# Designing a nanobody against fatty acid-binding protein homolog 7

The target is fatty acid-binding protein homolog 7 from Rhabditomorpha.

Target sequence: MASMNDFIGRWKLVQTENFDEYMKEIGVGLITRKAAAHLKPILEIRLDGETWNFDQFSTFKNTKLSFKLGEEFVENSPDDRTYNSLFTFENGKLTHRQNKIKENHKSSVLTTWLENGKLIQTYQSGDVICRREWERE

Starting nanobody, numbered sequentially along the chain: QVQLVESGGGLVQAGGSLRLSCAASGSISSFSIAGWYRQAPGKERELVAAINLRGNGYYYADSVKGRFTISRDNAKNTVYLQMNSLKPEDTAVYYCAAVRGGGSSDYWGQGTQVTVSS

Co-folded model of the target and the binder:
């Protein structure tokens, strides 16, 4: 069984499937979606005490996300949508629930796990599912 | 309330250069992203270049990398697209677009024609 500490490190995006449709479903604007869809970011995962840090680096934008497992917090997305968010880790999978705060936003669930040495993510909102795969740098 | 006005389009020979300008008529400090789209006859509108106004990040479409440069002049509330080594396939109406910071609202200019003759 994988530990979440096995996620620690730097990861290079190597495959993306359906990301533009997912971003469209959650309400990301056209300009932002097209810029984001072509990026090949680096994801850096670190643990400082009980605080996990998921930092993404790209030629266009760098983002930070910090959280503690099991603690709800208000999350602001890079395109200024807001969520009541919760990260939980069970059975080798990290689940990131983004519960909308505003009625016109969409809720989302992101799941992360290790598979054959790759970090696998799925992003789901409604019936739209995106898959992204990362390899260690 | 903010309007985007493009200028600098025109007719140019293949291999030539043009610089497009996109001037904002109101405060641009609330924008997070600006970019240039183009639409050729019979084709879908495509993103050509974008600039992260909250930082220094850039995006370029593969078809223009190494030839086009997006930049900004904060004092003039203006975003530029320098287009070098122009090809006939660059012929299109070029639109300036921007995203207001706290929202997902897109703002669009009216477009400027760029025609590259062989």
């Amino acid at each position: 069984m994988a530990s979440m500490n096995d996620f620690i490190g730097r990861w290079k995006l190597v495959q993306t499937e359906n990301f533009d449709e997912y971003m469209k479903e959650i309400g990301v604007g056209l300009i932002t979606r097209k810029a984001a869809a072509h990026l090949k970011p680096i994801l850096e995962i670190r643990l400082d005490g009980e605080t996990w840090n998921f930092d993404q680096f790209s030629t266009f934008k760098n983002t930070k996300l910090s959280f503690k497992l099991g603690e709800e917090f208000v999350e602001n997305s890079p395109d200024d949508r807001t969520y009541n968010s919760l990260f939980t880790f069970e059975n080798g999978k990290l689940t990131h629930r983004q519960n909308k705060i505003k009625e016109n936003h969409k809720s989302s669930v992101l799941t992360t796990w290790l598979e054959n040495g790759k970090l696998i993510q799925t992003y789901q909102s409604g019936d739209v599912i995106c898959r992204r795969e990362w390899e260690r740098e | 309330q903010v309007q985007l006005v493009e200028s600098g389009g025109g007719l140019v020979q293949a291999g030539g250069s043009l610089r497009l300008s996109c001037a904002a008529s109101g405060s641009i400090s609330s924008f997070s992203i600006a970019g240039w789209y183009r639409q050729a006859p019979g084709k879908e509108r495509e993103l050509v270049a974008a600039i992260n106004l909250r930082g220094n990040g850039y995006y370029y479409a593969d078809s223009v990398k190494g030839r086009f440069t997006i930049s900004r002049d904060n004092a003039k509330n203006t975003v530029y697209l320098q287009m070098n080594s122009l090809k006939p396939e660059d012929t299109a109406v070029y639109y300036c677009a921007a995203v207001r910071g706290g929202g997902s609202s897109d703002y669009w200019g009216q477009g400027t024609q760029v025609t590259v003759s062989s």

All structures and outcomes here come from computational predictions of the binding interface, and none is measured.

## Across the three CDRs

Problem: Is the binder's Y58T variant predicted to bind the target worse than the starting design?

Solution: No, about equally, so the starting design stays. In CDR2, Y58 makes a backbone-to-backbone hydrogen bond with target T59. T58 only grazes target T59 and F60, but binder Y59 gains packing against F60, which may compensate.

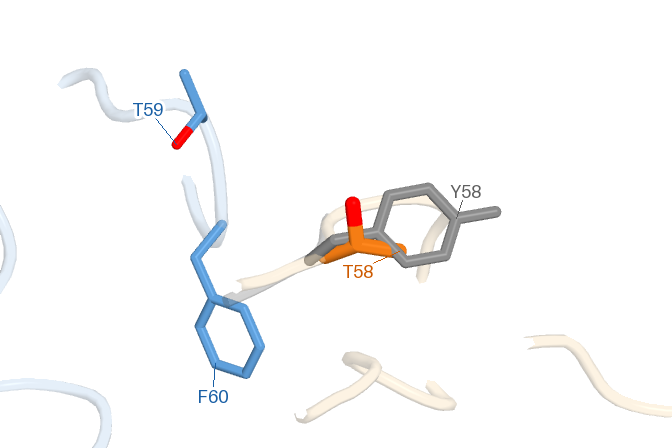
Y58T beside target T59 and F60, with the old side chain gray, the new one orange and target residues blue. These views use one predicted model apiece and draw its polar contacts as dashes; a bond that most other predictions lack is treated as absent in the text.

Problem: True or false: the I33Y/A50M/A98Y variant is expected to outperform the best design so far.

Solution: False, it is predicted to underperform by a wide margin. Binder I33 (CDR1) rests against target T32 and F60, A50 (CDR2) against F60, and A98 (CDR3) brushes target I31. The variant cannot be placed reliably on the target. Three larger side chains may crowd this surface, but none can be blamed individually.

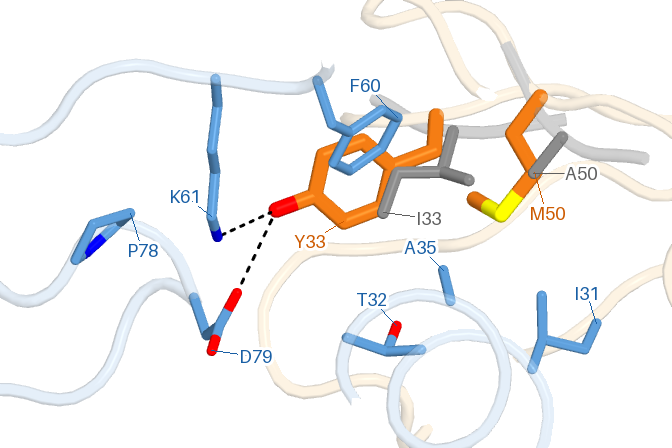
I33Y and A50M with target I31, T32, A35, F60, K61, P78 and D79.

Problem: Categorise G101R by its predicted effect: affinity-enhancing, affinity-reducing or affinity-neutral.

Solution: Affinity-neutral in the model, and it is not kept. Arginine could pair with the acidic target D80, yet this CDR3 position only skims it before and after. The backbone of binder G102 gains a hydrogen bond to D80, with no evident benefit.

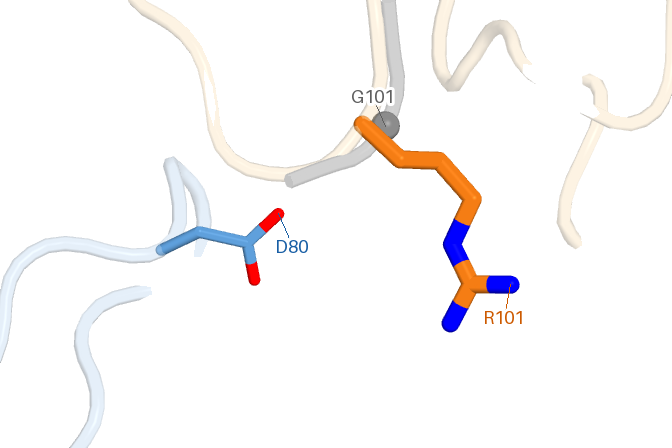
G101R near target D80.

Problem: Predict the effect of Y59P/A97L/G101R on complex formation.

Solution: Complex formation is predicted to be strongly disfavoured. Binder Y59 (CDR2) lies against target H38 and A97 (CDR3) against target I31, but the variant has no dependable binding mode. Since G101R alone is neutral, suspicion falls on the other mutations: proline may distort the strand, and leucine may not fit beside I31.

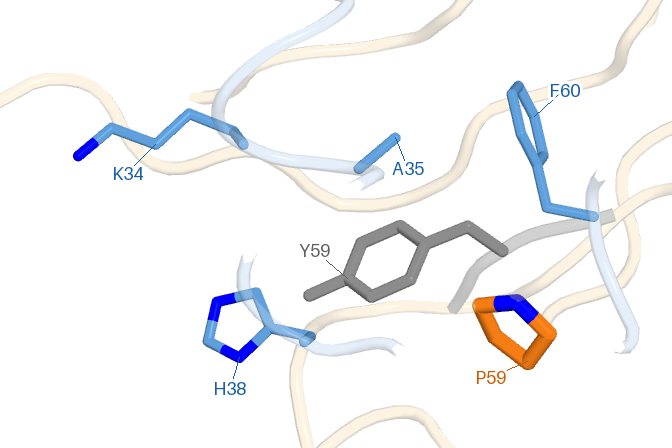
Y59P with target K34, A35, H38 and F60, the variant overlaid on the earlier design's pose.

Problem: Would R54Y/G57M/S104N be a predicted gain or loss for binding?

Solution: A large predicted loss. Binder R54 (CDR2) forms a salt bridge with target D80, while G57 (CDR2) lightly touches target T59 and F60, and S104 (CDR3) target G27 and G29. The variant's position on the target is uncertain. It gives up both a charge and a flexible glycine, and the cause cannot be isolated.

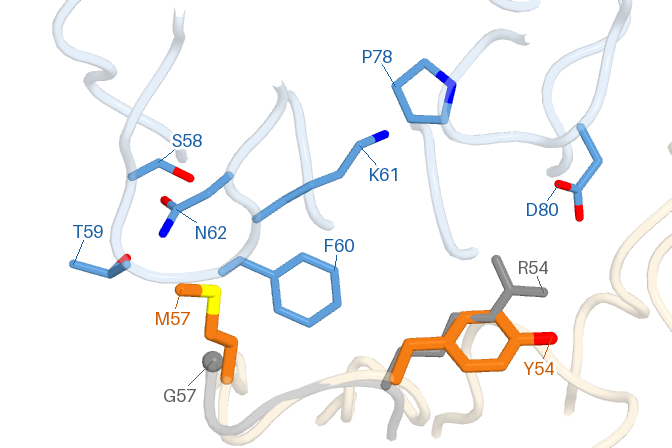
G57M and R54Y with target S58, T59, F60, K61, N62, P78 and D80.

Problem: Is the Y58S/A98Y/V99F variant predicted to bind worse?

Solution: Yes, far worse. Binder Y58 bonds to the T59 backbone of the target, and in CDR3, V99 leans on target I31 with A98 at its edge. No trustworthy complex emerges. Position 58 tolerates the similar threonine, so two new aromatic rings near I31 are the likelier problem.

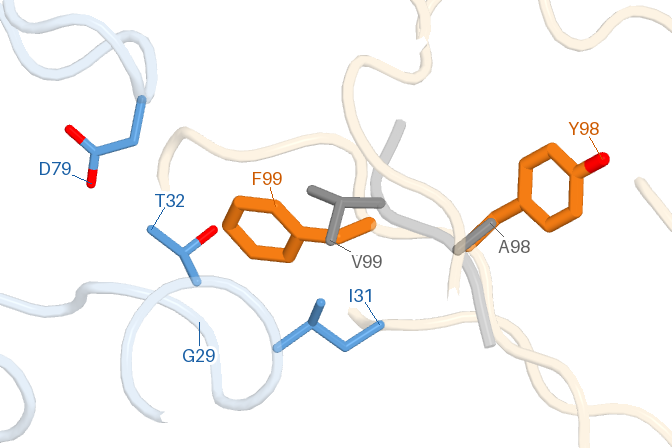
V99F and A98Y with target G29, I31, T32 and D79.

Problem: True or false: the N56D variant is expected to outperform the best design so far.

Solution: False, the two are predicted to tie, and the starting design remains. Neither side chain at this CDR2 position makes lasting contact with the target, so the added charge apparently has nothing to act on.

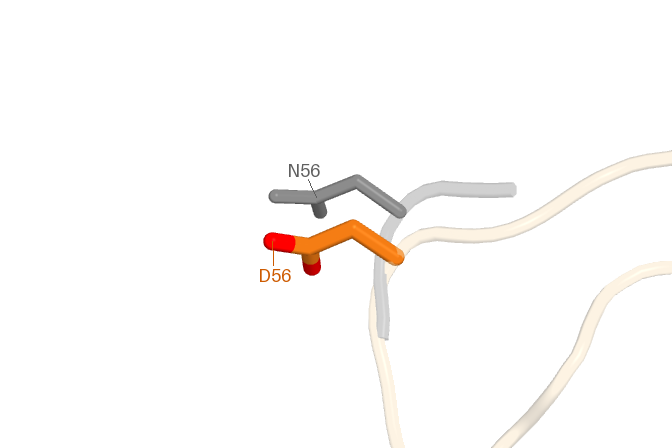
N56D, with no target residue close enough to be drawn.

## CDR1 and the rim of the interface

Problem: Categorise the predicted effect of I33V on affinity: enhancing, reducing or neutral.

Solution: Strongly affinity-enhancing in the model, making this the best design so far. V33 keeps the packing that I33 has with target T32 and F60 and adds target I31. Binder A50 loses its packing with F60, but CDR3 gains: G102 forms a backbone-to-backbone hydrogen bond with target D79, S104 meets target G27, and D106 rests against target L30. Removing one methyl group plausibly lets the binder settle closer while staying hydrophobic.

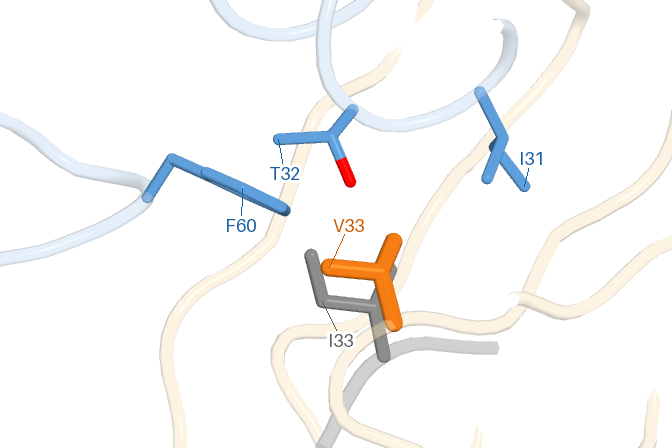
I33V with target I31, T32 and F60.

Problem: Predict the effect of adding R54I/Y58T/G101R to the I33V design.

Solution: Complex formation is predicted to be about unaffected, so I33V alone goes forward. I54 loses the salt bridge to target D80, but R101 now makes one, which may substitute for it. T58 keeps the backbone-to-backbone bond with target T59 while losing tyrosine's other contacts there. Binder A50 and Y59 gain packing with target F60, and binder W108 loses it with target L30.

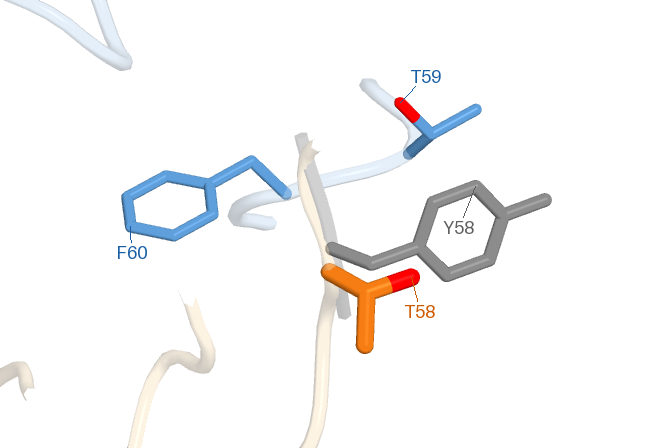
Y58T with target T59 and F60.

Problem: Would S104P be a predicted gain or loss for binding?

Solution: A large predicted loss. In the I33V design, S104 hydrogen-bonds to target R81 and the backbone of target G27. Proline has no hydroxyl or backbone NH and keeps only packing with G27. Target I31 also loses its packing with the binder's framework Y37 and its backbone bond to binder D106. This version of CDR3 seems to depend on those contacts.

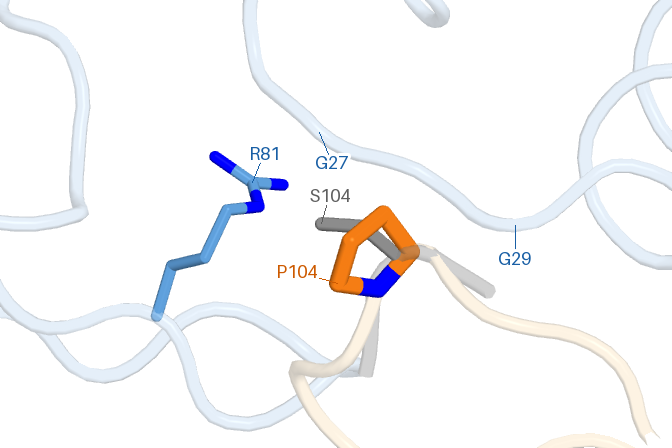
S104P with target G27, G29 and R81.

## Around target I31 and F60

Problem: Is the A50L variant predicted to bind worse?

Solution: Yes, worse. Binder A50 only brushes target I31, A35 and F60, whereas leucine presses against A35 and F60, and binder W108 gains I31. However, binder V33 loses its packing with I31, framework L47 loses A35, and the bond from G102 to target D79 disappears. The added bulk appears to displace contacts elsewhere.

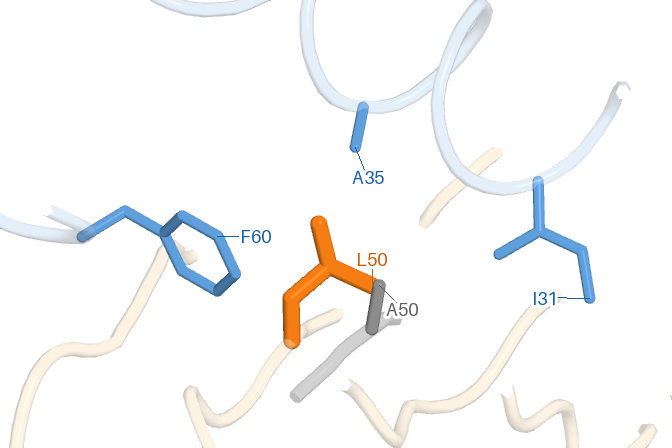
A50L with target I31, A35 and F60.

Problem: True or false: the G35R/R54I/D106G variant is expected to outperform the best design so far.

Solution: False, it is predicted to fall far behind. Binder G35 (CDR1) lies just beside target I31, R54 pairs with target D80, and D106 both touches target L30 and I31 and bonds to their backbones. The variant docks in no reliable way. Removing two polar anchors while putting a long, charged residue beside I31 offers several possible causes.

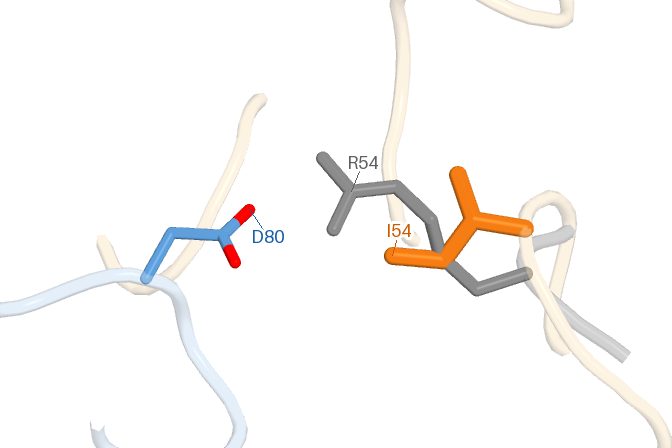
R54I near target D80, the variant overlaid on the earlier design's pose.

Problem: Categorise the predicted effect of A34G on affinity: enhancing, reducing or neutral.

Solution: Strongly affinity-reducing in the model. Binder A34 (CDR1) makes only glancing contact with target I31, and glycine makes no steady contact. Binder D106 also loses its bond to the I31 backbone. These changes hardly explain so large an effect; glycine may loosen the strand that carries V33.

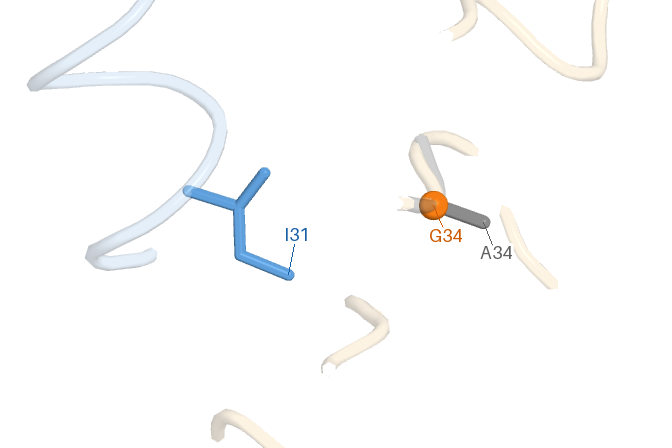
A34G near target I31.

## CDR3 and the neighbouring loops

Problem: Predict the effect of V99E/G101N/S104P on complex formation.

Solution: Complex formation is predicted to be favoured, and this becomes the best design so far, retaining I33V. V99 simply rests against target I31. E99 lies against target G29 and I31 and hydrogen-bonds to the backbones of L30, I31 and T32, as well as the T32 side chain. These three residues begin a helix, where exposed NH groups suit a carboxylate. N101 turns a faint contact with target D80 into packing and a hydrogen bond.

Meanwhile P104 has no steady target contact, and binder D106 loses its bonds to the L30 and I31 backbones. E99 may take over that role, which would explain why proline is tolerated here despite its predicted cost alone. No variant isolates the source of the gain.

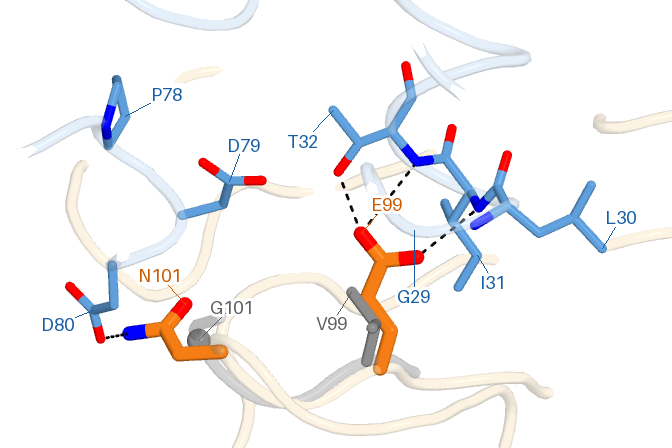
V99E and G101N with target G29, L30, I31, T32, P78, D79 and D80.

Problem: Would A50V be a predicted gain or loss for binding?

Solution: A predicted loss. Valine makes fuller contact than alanine with target I31, A35 and F60, but the binder's framework Y37 and L47 both lose their packing with I31. As with leucine, filling this space seems to push other residues away.

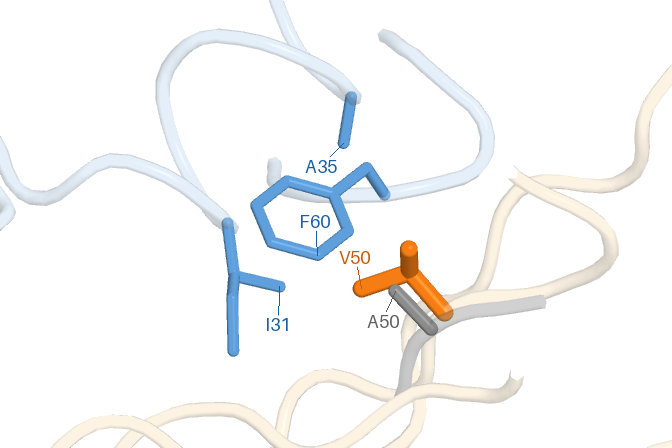
A50V with target I31, A35 and F60.

Problem: Is the Y58W variant predicted to bind worse?

Solution: No, about equally, and tyrosine stays. W58 keeps the backbone bonds to target T59, adds packing there, and gains a backbone-to-backbone bond with target F60. The extra contacts bring no clear benefit. With threonine also tolerated, side-chain size seems to matter little here.

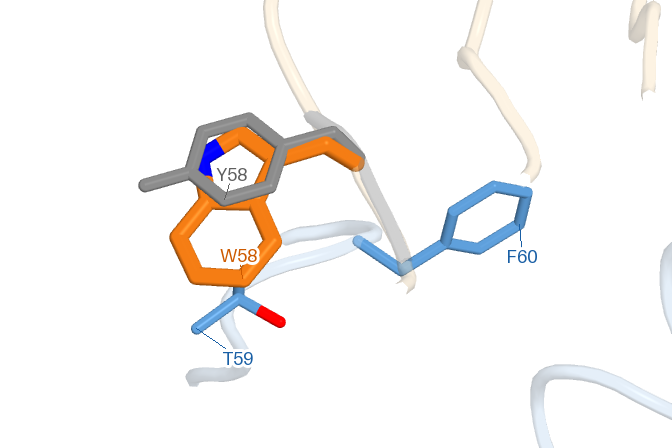
Y58W with target T59 and F60.

Problem: True or false: the G35R/E99V/D106E variant is expected to outperform the best design so far.

Solution: False, it is predicted to do far worse. The binder adopts a different pose. R35 hydrogen-bonds to target N84, where glycine sat near I31. V99 gives up the glutamate's bonds to the helix and just grazes target E72, and E106 loses the aspartate's contact with target L30. Losing the helix anchor and crowding I31 could both contribute.

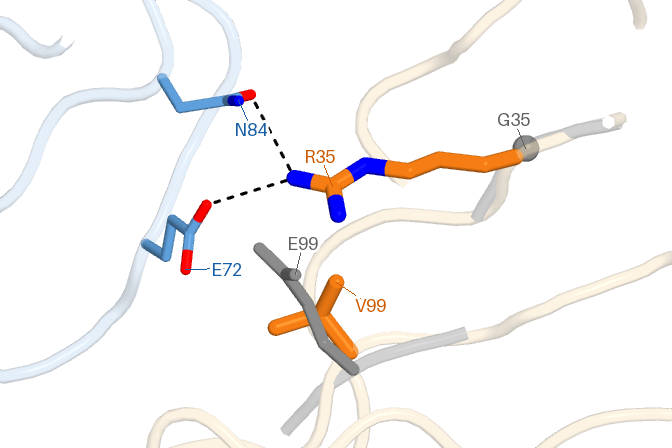
E99V and G35R with target E72 and N84, the old binder overlaid on the new pose.

## The whole interface

The best design overall carries I33V/V99E/G101N/S104P. It is predicted to bind far better than the starting design, with a confidently modelled interface.

Final sequence: QVQLVESGGGLVQAGGSLRLSCAASGSISSFSVAGWYRQAPGKERELVAAINLRGNGYYYADSVKGRFTISRDNAKNTVYLQMNSLKPEDTAVYYCAAERNGGPSDYWGQGTQVTVSS

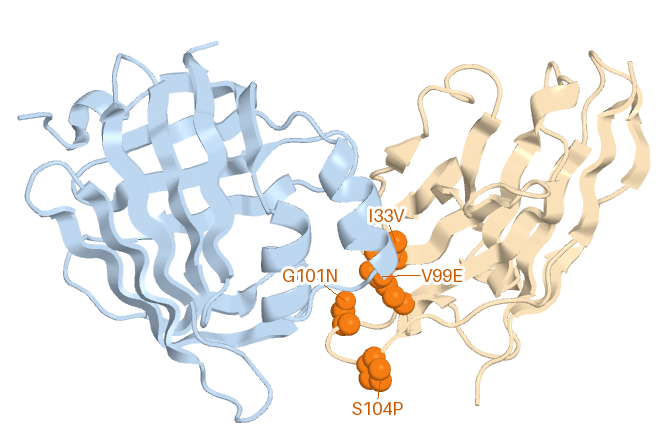
The final complex, with the target pale blue, the binder pale orange and side chains that differ from the start as orange spheres.

## What this target wants

The predictions favour a close hydrophobic fit around target I31 and F60. Valine at binder position 33 touches both and is the one mutation that gives a predicted gain by itself. Binder Y37 and L47 cover I31, L47 and Y59 extend along the helix to target K34, A35 and H38, and N52 holds F60 through packing and a bond to its backbone.

They also favour an acidic side chain at the start of the target's L30–T32 helix, supplied first by binder D106 and finally by E99. Target D80 suits a hydrogen-bond donor or positive charge, such as binder N101 or R54, while binder G102 and Y58 pair through their backbones with target D79 and T59. Binder positions 56 and 58 tolerate the single mutations tried.

The predictions favour keeping alanine at binder positions 34 and 50, and serine at 104 unless CDR3 gains other anchors. Added bulk at 33, 35 or 97–99 is best treated with caution: apart from glutamate at 99, it appears only in combinations predicted to bind far worse.